# Reading an antibody interface with the UPF0235 protein GGD88_003642

The binder, an antibody Fv, covers a mixed surface on the UPF0235 protein GGD88_003642 from Rhodospirillaceae. This surface includes an acidic N-terminal loop, short strands offering small nonpolar side chains, and one face of a helix near the C terminus. All structures and binding effects described here are computed, and none has been measured.

Target sequence: MTDWADPESDAALPLTPDPEGARLVVRLTPKAARDGIEGLAADADGRPHLRVSVTAVPEAGKANAALVGLLAKRWKLPKRAIAVVAGATDRRKTLRITADAATVEDLTRRLRSLPRR

Starting design: VH: EVQLVQSGAEVKKPGASVKVSCKASGYSFSLMNYHWVRQAPGQGLEWIGGIDPLLDKTKYRQKFQGRVTMTADTSTSTVYMELSSLRSEDTAVYYCARYILFPIPGGGGNPLDVWGQGTLVTVSS VL: DVQVTQSPSSLSASVGDRVTITCRSSQSVKNGFGVDVLSWYLHKPGKAPQLLIYEASNRASGVPDRFSGSGSGTDFTLTISSLQPEDFATYYCMQFRRGRMTFGQGTKVEIK

Structure prediction before any mutation:
Amino acid sequence: MTDWADPESDAALPLTPDPEGARLVVRLTPKAARDGIEGLAADADGRPHLRVSVTAVPEAGKANAALVGLLAKRWKLPKRAIAVVAGATDRRKTLRITADAATVEDLTRRLRSLPRR
Amino acid sequence: EVQLVQSGAEVKKPGASVKVSCKASGYSFSLMNYHWVRQAPGQGLEWIGGIDPLLDKTKYRQKFQGRVTMTADTSTSTVYMELSSLRSEDTAVYYCARYILFPIPGGGGNPLDVWGQGTLVTVSS
Amino acid sequence: DVQVTQSPSSLSASVGDRVTITCRSSQSVKNGFGVDVLSWYLHKPGKAPQLLIYEASNRASGVPDRFSGSGSGTDFTLTISSLQPEDFATYYCMQFRRGRMTFGQGTKVEIK
């Protein structure tokens, strides 16, 4: 029996819809061995985030630019639709994604398919 | 305004089926999960099952397995619960409720935050 | 299956009293991230249930601060610090784990 109640279905997603699209909480690891969307996790107080790794260094906005580029490519969004709106110098970042409702549904479906890490 | 509006009261005979509707408004329907909870006279709240319209998945409490079917119609933002082979002990008020899938202020929990008004189903001979 | 037991099943109290209700789960309600997925609801006859507390201790929007929740793992408490006339109702705890919900049997708070 497939258990709908696995950890993925028990936890809130790191995505919050709003009138302009959605906000997404990411924990970014720069200087990683590879670029990748690693999965879903939560911090100690239960706040969910998306784990993302980039090879770029954490200097002069390079890691943030790599993050935006990676997500834009993987989710087939224009780079201008994705902006870092909080945590620019912090590993935990909040992104604003400008998108219509259908795109937000697609992103939600993609996030729910990711593993827990 | 965020709300869930349920269909009206039903009177049924033993052995019949009932289908209760729950129409959502004021938010993006398919981004939430929906659960059905009932209360028989003199009893507490009892979970029946839930549905994820986005992934098209359901889960039912074991005692209802085989008698309950939950469906969703995204075009009308409506979830349905159908209970078959009704018995007198199925007489209850049936509620639908929304289960939040994204963080709410102060935490990452997923409560049943919005409830329908309830639908009385009476099963009598 | 997870069993959830509330205590007491009923109590009588006066306006202004401090009321404490306990909830015990047969298994930990912590999810894979260590979060206690335990909520409290208020239910009055003829009305839909109303969310009071989620994640054991967080008040829902619009819920007065006289309501507080505490506990972790298997043992939880709802406290009403100074009972008001609108608080006479039946209270339920609910745990959610692996897609399944289990309500406690309820605690009826009545006017003394």

HC and LC mark residues of the binder's heavy and light chains, and unmarked residues belong to the target. Numbering runs sequentially along each chain.

At the start, HC Asn33, HC His35 and several CDR-H2 residues surround target Trp4, while HC Leu54 and HC Leu55 rest on the helix. CDR-H3 lies along the stretch from Ala12 to Pro17, and LC Phe33 covers a patch around Ala41. This design is the first lead.

## Trial 1: LC R97T and R100I

Together, LC R97T and R100I score below the starting design. LC Arg97 only grazes Ala5 and Asp10, and LC Arg100 has no lasting contact. The variant cannot be placed reliably on the target. Removing positive charge near an acidic loop may be the cost, but neither mutation is tested alone. Both arginines stay.

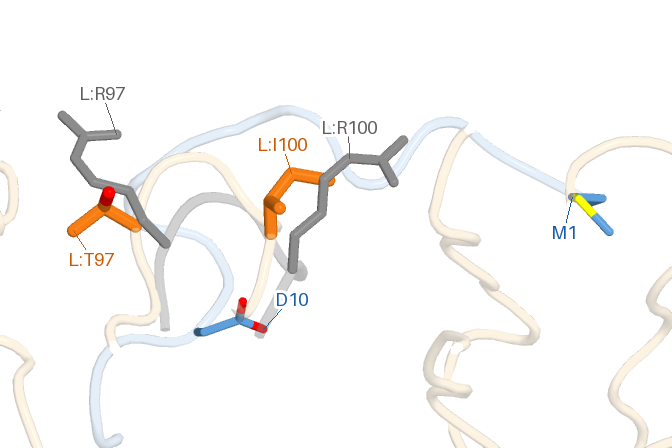
LC R97T and R100I near target Met1 and Asp10, with old side chains gray, new ones orange and target residues blue. Only one of the repeated predictions is pictured each time, with dashes for its possible hydrogen bonds; the text follows the consensus of the predictions, so the two can differ.

## Trial 2: LC V35A, F96S and R98K

With LC V35A, F96S and R98K, the modelled interface improves, and this variant becomes the current lead. LC position 35 gives up a marginal contact with Gly46, and LC position 96 stops packing against Asp10. LC Lys98 rests on Pro7, whereas the arginine touched Ala5 and made a backbone hydrogen bond to Asp10.

Elsewhere, HC Phe102 gains Leu13 and Leu15, and HC Asn110 bonds to the Asp10 backbone. Smaller LC side chains may let CDR-H3 settle closer, although no single mutation can take the credit.

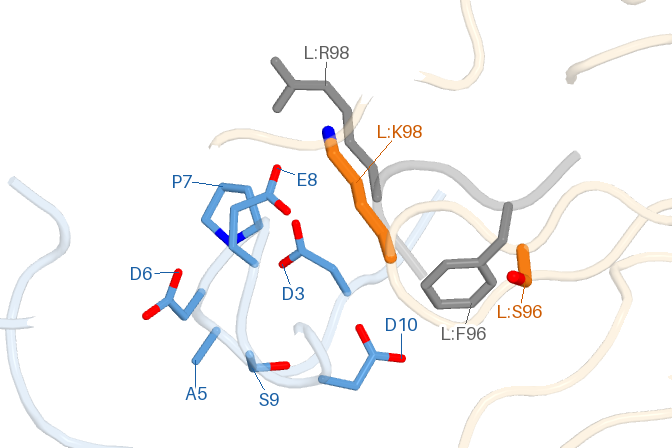
LC R98K and F96S beside the target loop, including Ala5, Pro7 and Asp10.

## Trial 3: HC K57R and LC R97S

The pair HC K57R and LC R97S comes out behind in the prediction and is dropped. HC Arg57 keeps the contact with Trp4 and adds a hydrogen bond to Ser9, but brings its positive charge close to Arg112. LC Ser97 loses the arginine's salt bridge to Glu8 and merely brushes Pro7, while HC Asn110 loses its bond to Asp10. Poorer charge pairing plausibly outweighs the new hydrogen bond.

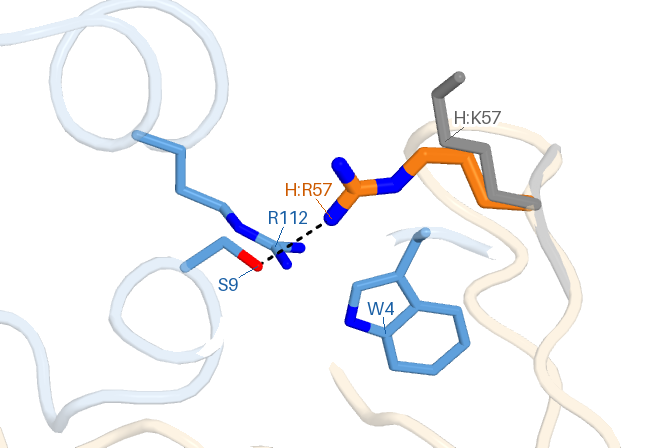
HC K57R with target Trp4, Ser9 and Arg112.

## Trial 4: HC L55F and F102V

Combining HC L55F with F102V scores far below the current lead, which stands. In the lead, HC Leu55 lies against Arg112, and HC Phe102 spans Leu13, Leu15, Pro17 and Thr108. Valine is probably too short to bridge strand and helix in that way. However, the variant has no dependable structure, and HC L55F may share the blame.

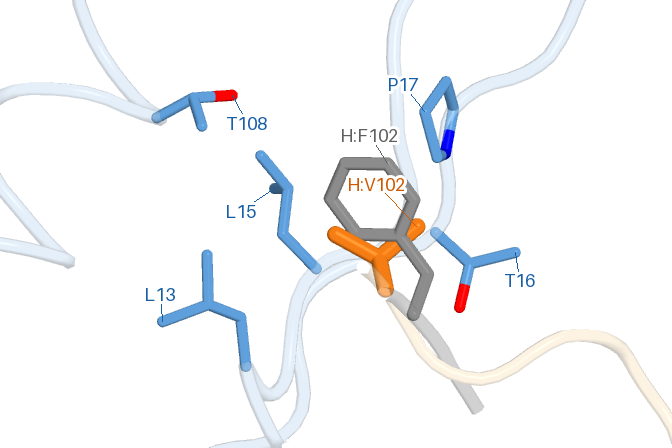
HC F102V among target Leu13, Leu15, Thr16, Pro17 and Thr108.

## Trial 5: LC F33W

LC F33W makes the modelled interaction stronger and is carried forward. Tryptophan retains the phenylalanine's contacts with Ala11, Leu40, Ala41, Ala42 and Arg116, reaches Pro48, and hydrogen-bonds to the Ala12 backbone. An indole seems well suited here, since its broad face can cover small nonpolar residues while its NH supplies a donor that phenylalanine lacks.

Other contacts shift too. HC Lys59 bonds to Ser9, HC Asn110 packs against Asp10, HC Phe102 trades Leu13 and Leu15 for Thr16, and LC Lys98 leaves Pro7.

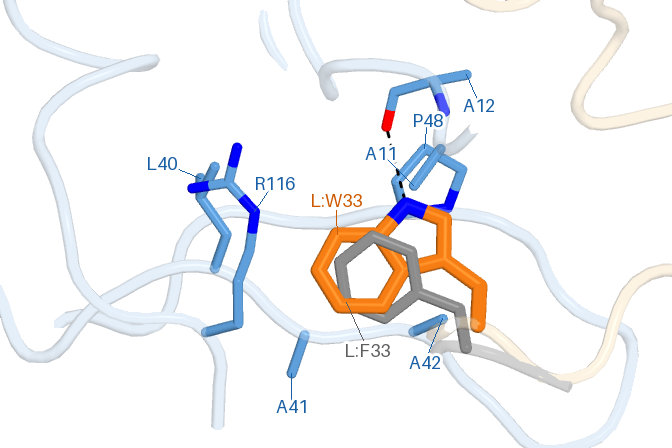
LC F33W with target Ala11, Ala12, Leu40 to Ala42, Pro48 and Arg116.

## Trial 6: HC L55F, HC P103D and LC W33F

HC L55F, HC P103D and LC W33F together are expected to hurt badly, so none is kept. HC Phe55 adds Met1 and Arg109 to the existing Arg112 contact. HC Asp103 still touches Pro48, but exchanges proline's packing on Ala12 and Leu13 for backbone hydrogen bonds with Leu13 and Thr16. LC Phe33 loses Pro48 and the Ala12 bond.

Giving up the indole probably contributes, and a carboxylate in fairly nonpolar surroundings may add to the cost.

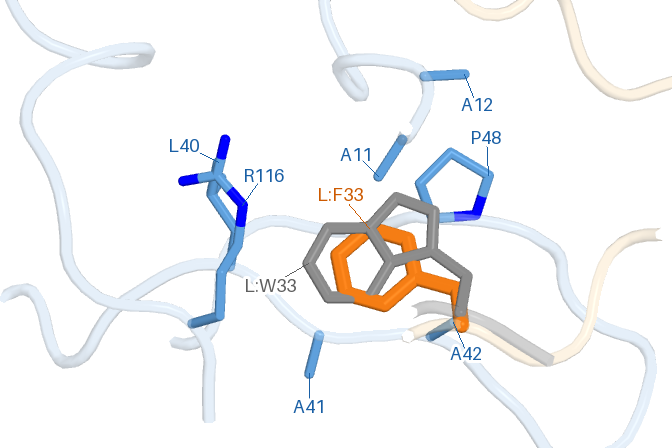
LC W33F beside target Ala12, Pro48 and their neighbours.

## Trial 7: HC L101P and G109E

With HC L101P and G109E, the modelled interface deteriorates sharply, and the current lead is unchanged. HC Pro101 preserves the backbone bond with Leu13. HC Glu109 packs against Ala12 and bonds to its backbone, where glycine hardly reached. New backbone bonds also form to Thr16 and Asp10.

Against these gains, HC Lys59 loses Ser9, HC Asn110 loses its Asp10 packing, and the salt bridge from LC Arg97 to Glu8 breaks. Added negative charge may disturb the acidic loop, but this trial cannot separate that from the proline's effect.

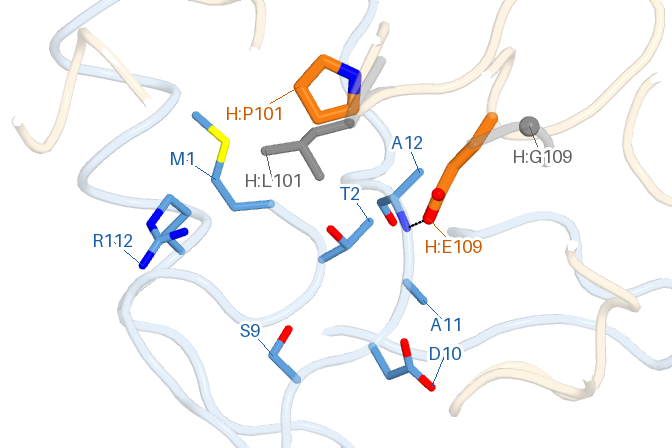
HC L101P and G109E near target Ser9 to Ala12 and Arg112.

## Trial 8: HC L101Y and LC W33F

The variant carrying HC L101Y and LC W33F comes out far behind in the prediction and is set aside. HC Tyr101 keeps the Leu13 backbone bond and adds packing against Leu13 and Arg112. LC Phe33 again forfeits Pro48 and the Ala12 bond, and LC Arg97 loses its salt bridge to Glu8. The tyrosine may be harmful itself or simply unable to offset those losses.

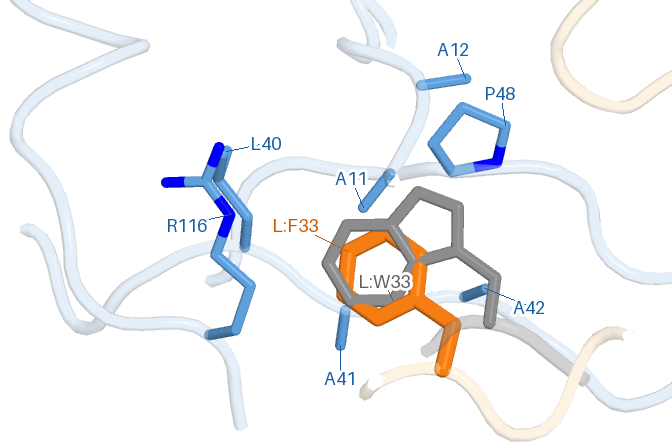
LC W33F facing target Ala11, Ala12, Ala41 and Pro48.

## Trial 9: HC L101P

On its own, HC L101P scores far below the current lead, so leucine stays. HC Leu101 pairs its backbone with Leu13, whereas the variant's position on the target is too uncertain to assign contacts. Proline restricts backbone angles and lacks an amide hydrogen, so it may distort CDR-H3 in this sequence context, with HC Pro103 close by.

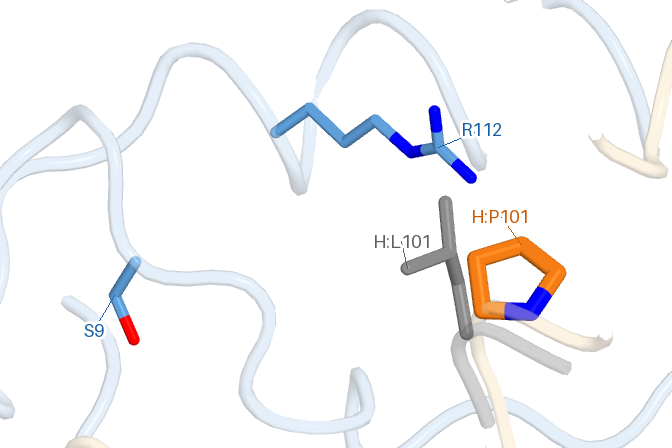
HC L101P with target Ser9 and Arg112.

## Trial 10: HC K59N, HC F102L and LC V37R

HC K59N, HC F102L and LC V37R make the modelled interaction much weaker and are discarded. In the current lead, HC Lys59 engages Trp4 and Ser9, HC Phe102 covers Thr16 and Pro17, and LC Val37 just reaches Asp10. No trustworthy arrangement emerges for the variant. Shortening the HC side chains could cost those contacts, and the arginine could crowd the loop, but the causes remain unresolved.

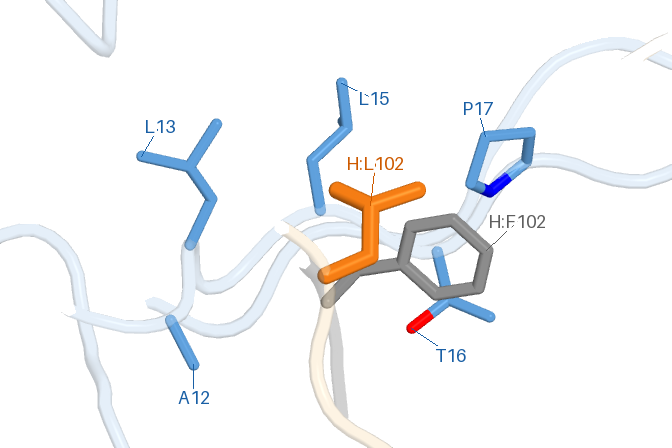
HC F102L beside target Ala12, Leu13 and Leu15 to Pro17.

## Trial 11: LC S96D

LC S96D is expected to hurt greatly, and serine is retained. The serine sits at the edge of contact with Asp10, while aspartate finds no stable partner. LC Trp33 gains Gly46, but HC Asn110 and LC Asn31 lose interactions with Asp10, and HC Lys59 loses its bond to Ser9. Repulsion between the new carboxylate and the acidic loop is a likely explanation. A position with little direct contact can still matter.

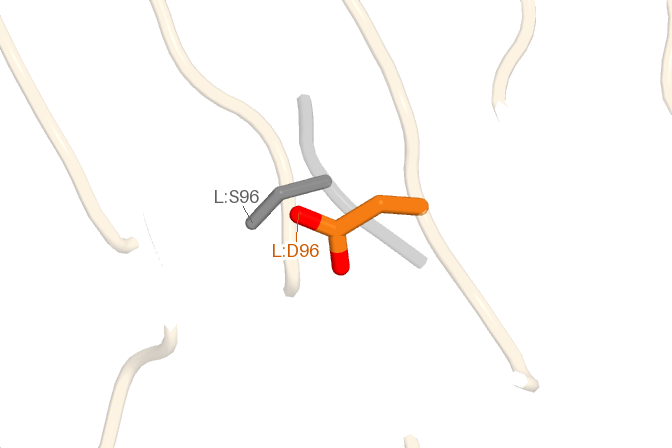
LC S96D, with no target residue near enough to be drawn.

## Trial 12: HC L101P and P103Y

HC L101P with P103Y comes out ahead in the prediction, and both mutations enter the current lead. HC Pro101 keeps the Leu13 backbone bond and now touches Arg112. HC Tyr103 replaces packing on Ala12 and Leu13 with backbone bonds to Leu13 and Thr16, and lies against Arg47 as well as Pro48. HC Phe102 exchanges Thr16 for Leu13, Leu15 and Thr108. The salt bridge from HC Asp52 to Arg112 is lost, as is the packing of HC Asn110 on Asp10.

Comparison with trial 9 shows that HC P103Y more than rescues HC L101P in the model. Moving the proline along the loop may let its backbone align better with the target. Whether HC Pro101 itself adds anything is untested.

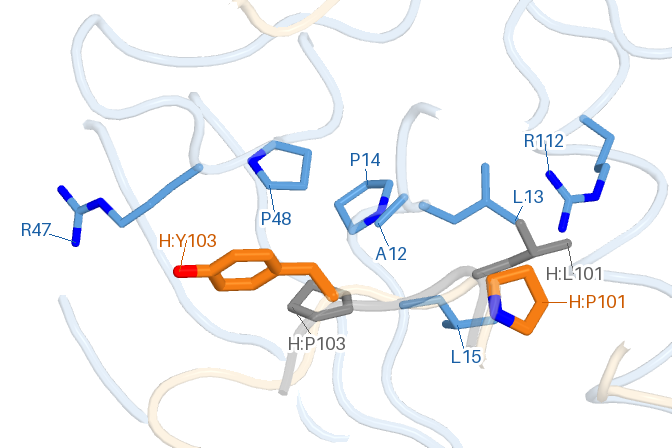
HC P103Y and L101P with target Ala12 to Leu15, Arg47, Pro48 and Arg112.

## Trial 13: HC Y103L

HC Y103L scores about level with the current lead, which keeps its tyrosine. Leucine preserves the Leu13 and Thr16 bonds and the Pro48 contact, swaps Arg47 for Pro14, and adds a backbone bond with Leu15. HC Asn110 also regains Asp10. An aromatic ring thus appears dispensable at HC position 103, where backbone pairing and some nonpolar packing may be enough.

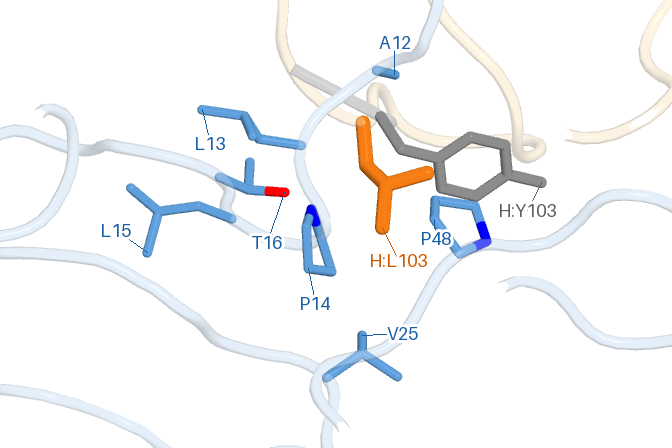
HC Y103L alongside target Ala12 to Thr16, Val25 and Pro48.

## Trial 14: HC L54W, HC T58Y and LC W33L

Under HC L54W, HC T58Y and LC W33L, the modelled interface deteriorates severely, and the current lead holds. In the lead, HC Leu54 fits against Glu105, Thr108 and Arg109, HC Thr58 skims Trp4, and LC Trp33 covers the patch around Ala41. The variant yields no reliable complex. Leucine cannot reproduce the indole's breadth or its Ala12 bond, and the larger HC rings may crowd the target, though these effects cannot be separated.

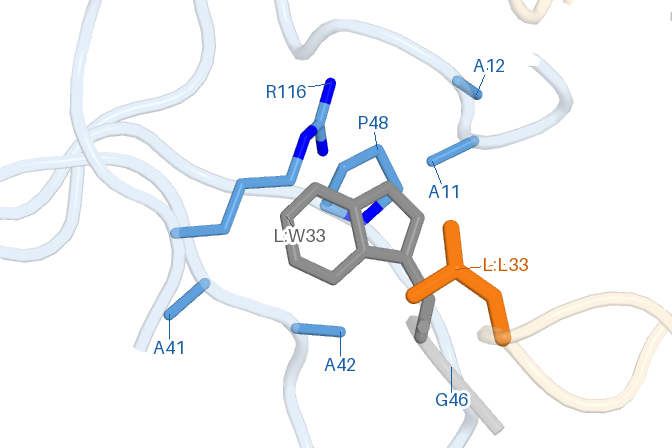
LC W33L with target Ala11, Ala12, Ala41, Ala42, Gly46, Pro48 and Arg116.

## Trial 15: HC P105L

HC P105L falls far behind in the prediction and is not adopted. HC Pro105 has only a glancing contact with Thr16, and the variant cannot be positioned with confidence, so contacts do not explain the size of the drop. This proline may hold CDR-H3 in a shape that its neighbours depend on.

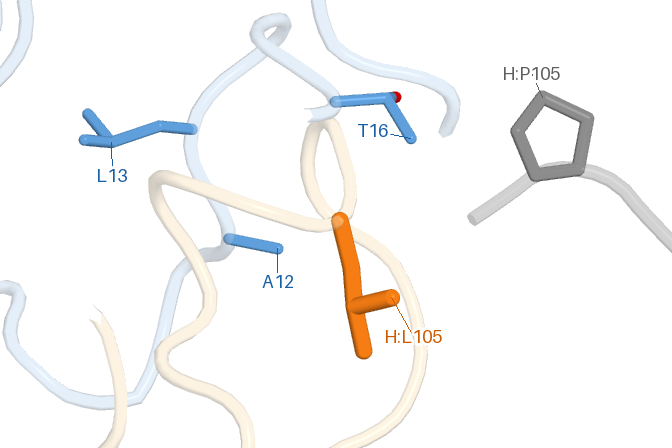
HC P105L, laid onto the earlier design's pose, near target Ala12, Leu13 and Thr16.

## Trial 16: HC F102Y

With HC F102Y, the modelled interaction gets weaker, so phenylalanine remains. Both rings contact Leu13, Leu15, Pro17 and Thr108, leaving no lost contact to explain the result. The added hydroxyl may have to shed water in a largely nonpolar site without gaining a partner.

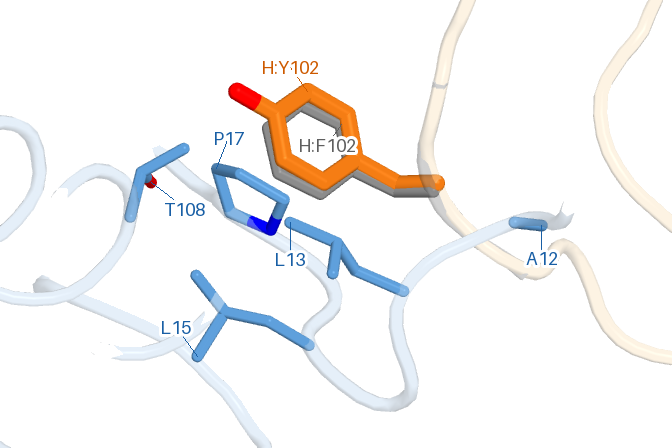
HC F102Y among target Ala12, Leu13, Leu15, Pro17 and Thr108.

## The final design and what the target wants

The best design of the series is the one from trial 12. It carries HC L101P and P103Y with LC F33W, V35A, F96S and R98K. It scores far above the start, and its interface is predicted with confidence.

Final design: VH: EVQLVQSGAEVKKPGASVKVSCKASGYSFSLMNYHWVRQAPGQGLEWIGGIDPLLDKTKYRQKFQGRVTMTADTSTSTVYMELSSLRSEDTAVYYCARYIPFYIPGGGGNPLDVWGQGTLVTVSS VL: DVQVTQSPSSLSASVGDRVTITCRSSQSVKNGWGADVLSWYLHKPGKAPQLLIYEASNRASGVPDRFSGSGSGTDFTLTISSLQPEDFATYYCMQSRKGRMTFGQGTKVEIK

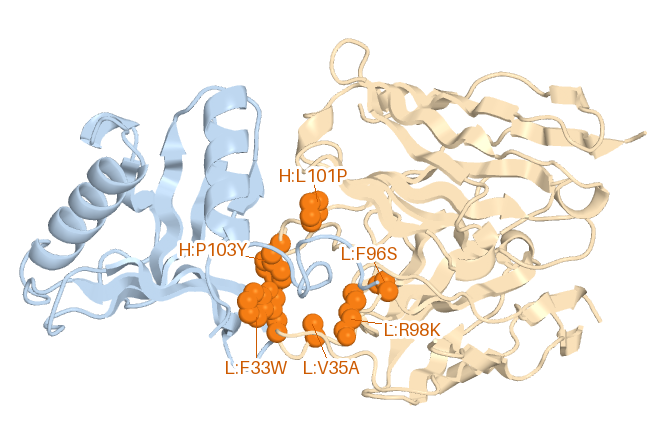
The whole final complex, with the target pale blue, the binder pale orange and side chains that differ from the start as orange spheres.

The predictions favor tryptophan at LC position 33, covering the patch from Leu40 to Pro48 and bonding to the Ala12 backbone, and phenylalanine at HC position 102, between strand and helix. Beside that phenylalanine, they favor backbone pairing with Leu13, with tyrosine or leucine at HC position 103. Proline at HC position 101 fares well only alongside those replacements, while HC Pro105 is best retained.

Around this core, the modelled interface uses HC Leu31, HC Leu54 and HC Leu55 against the helix, and HC Lys57 and HC Lys59 against Trp4. Positive side chains meet the acidic loop: HC Lys59 and LC Arg100 pair with Asp3, and LC Arg97 pairs with Asp10.

Single mutations argue against aspartate at LC position 96, tyrosine at HC position 102 and leucine at HC position 105. Less directly, because the mutations come in combinations, the predictions also disfavor removing the CDR-L3 arginines, adding bulky rings to CDR-H2, and shrinking LC Trp33 or HC Phe102.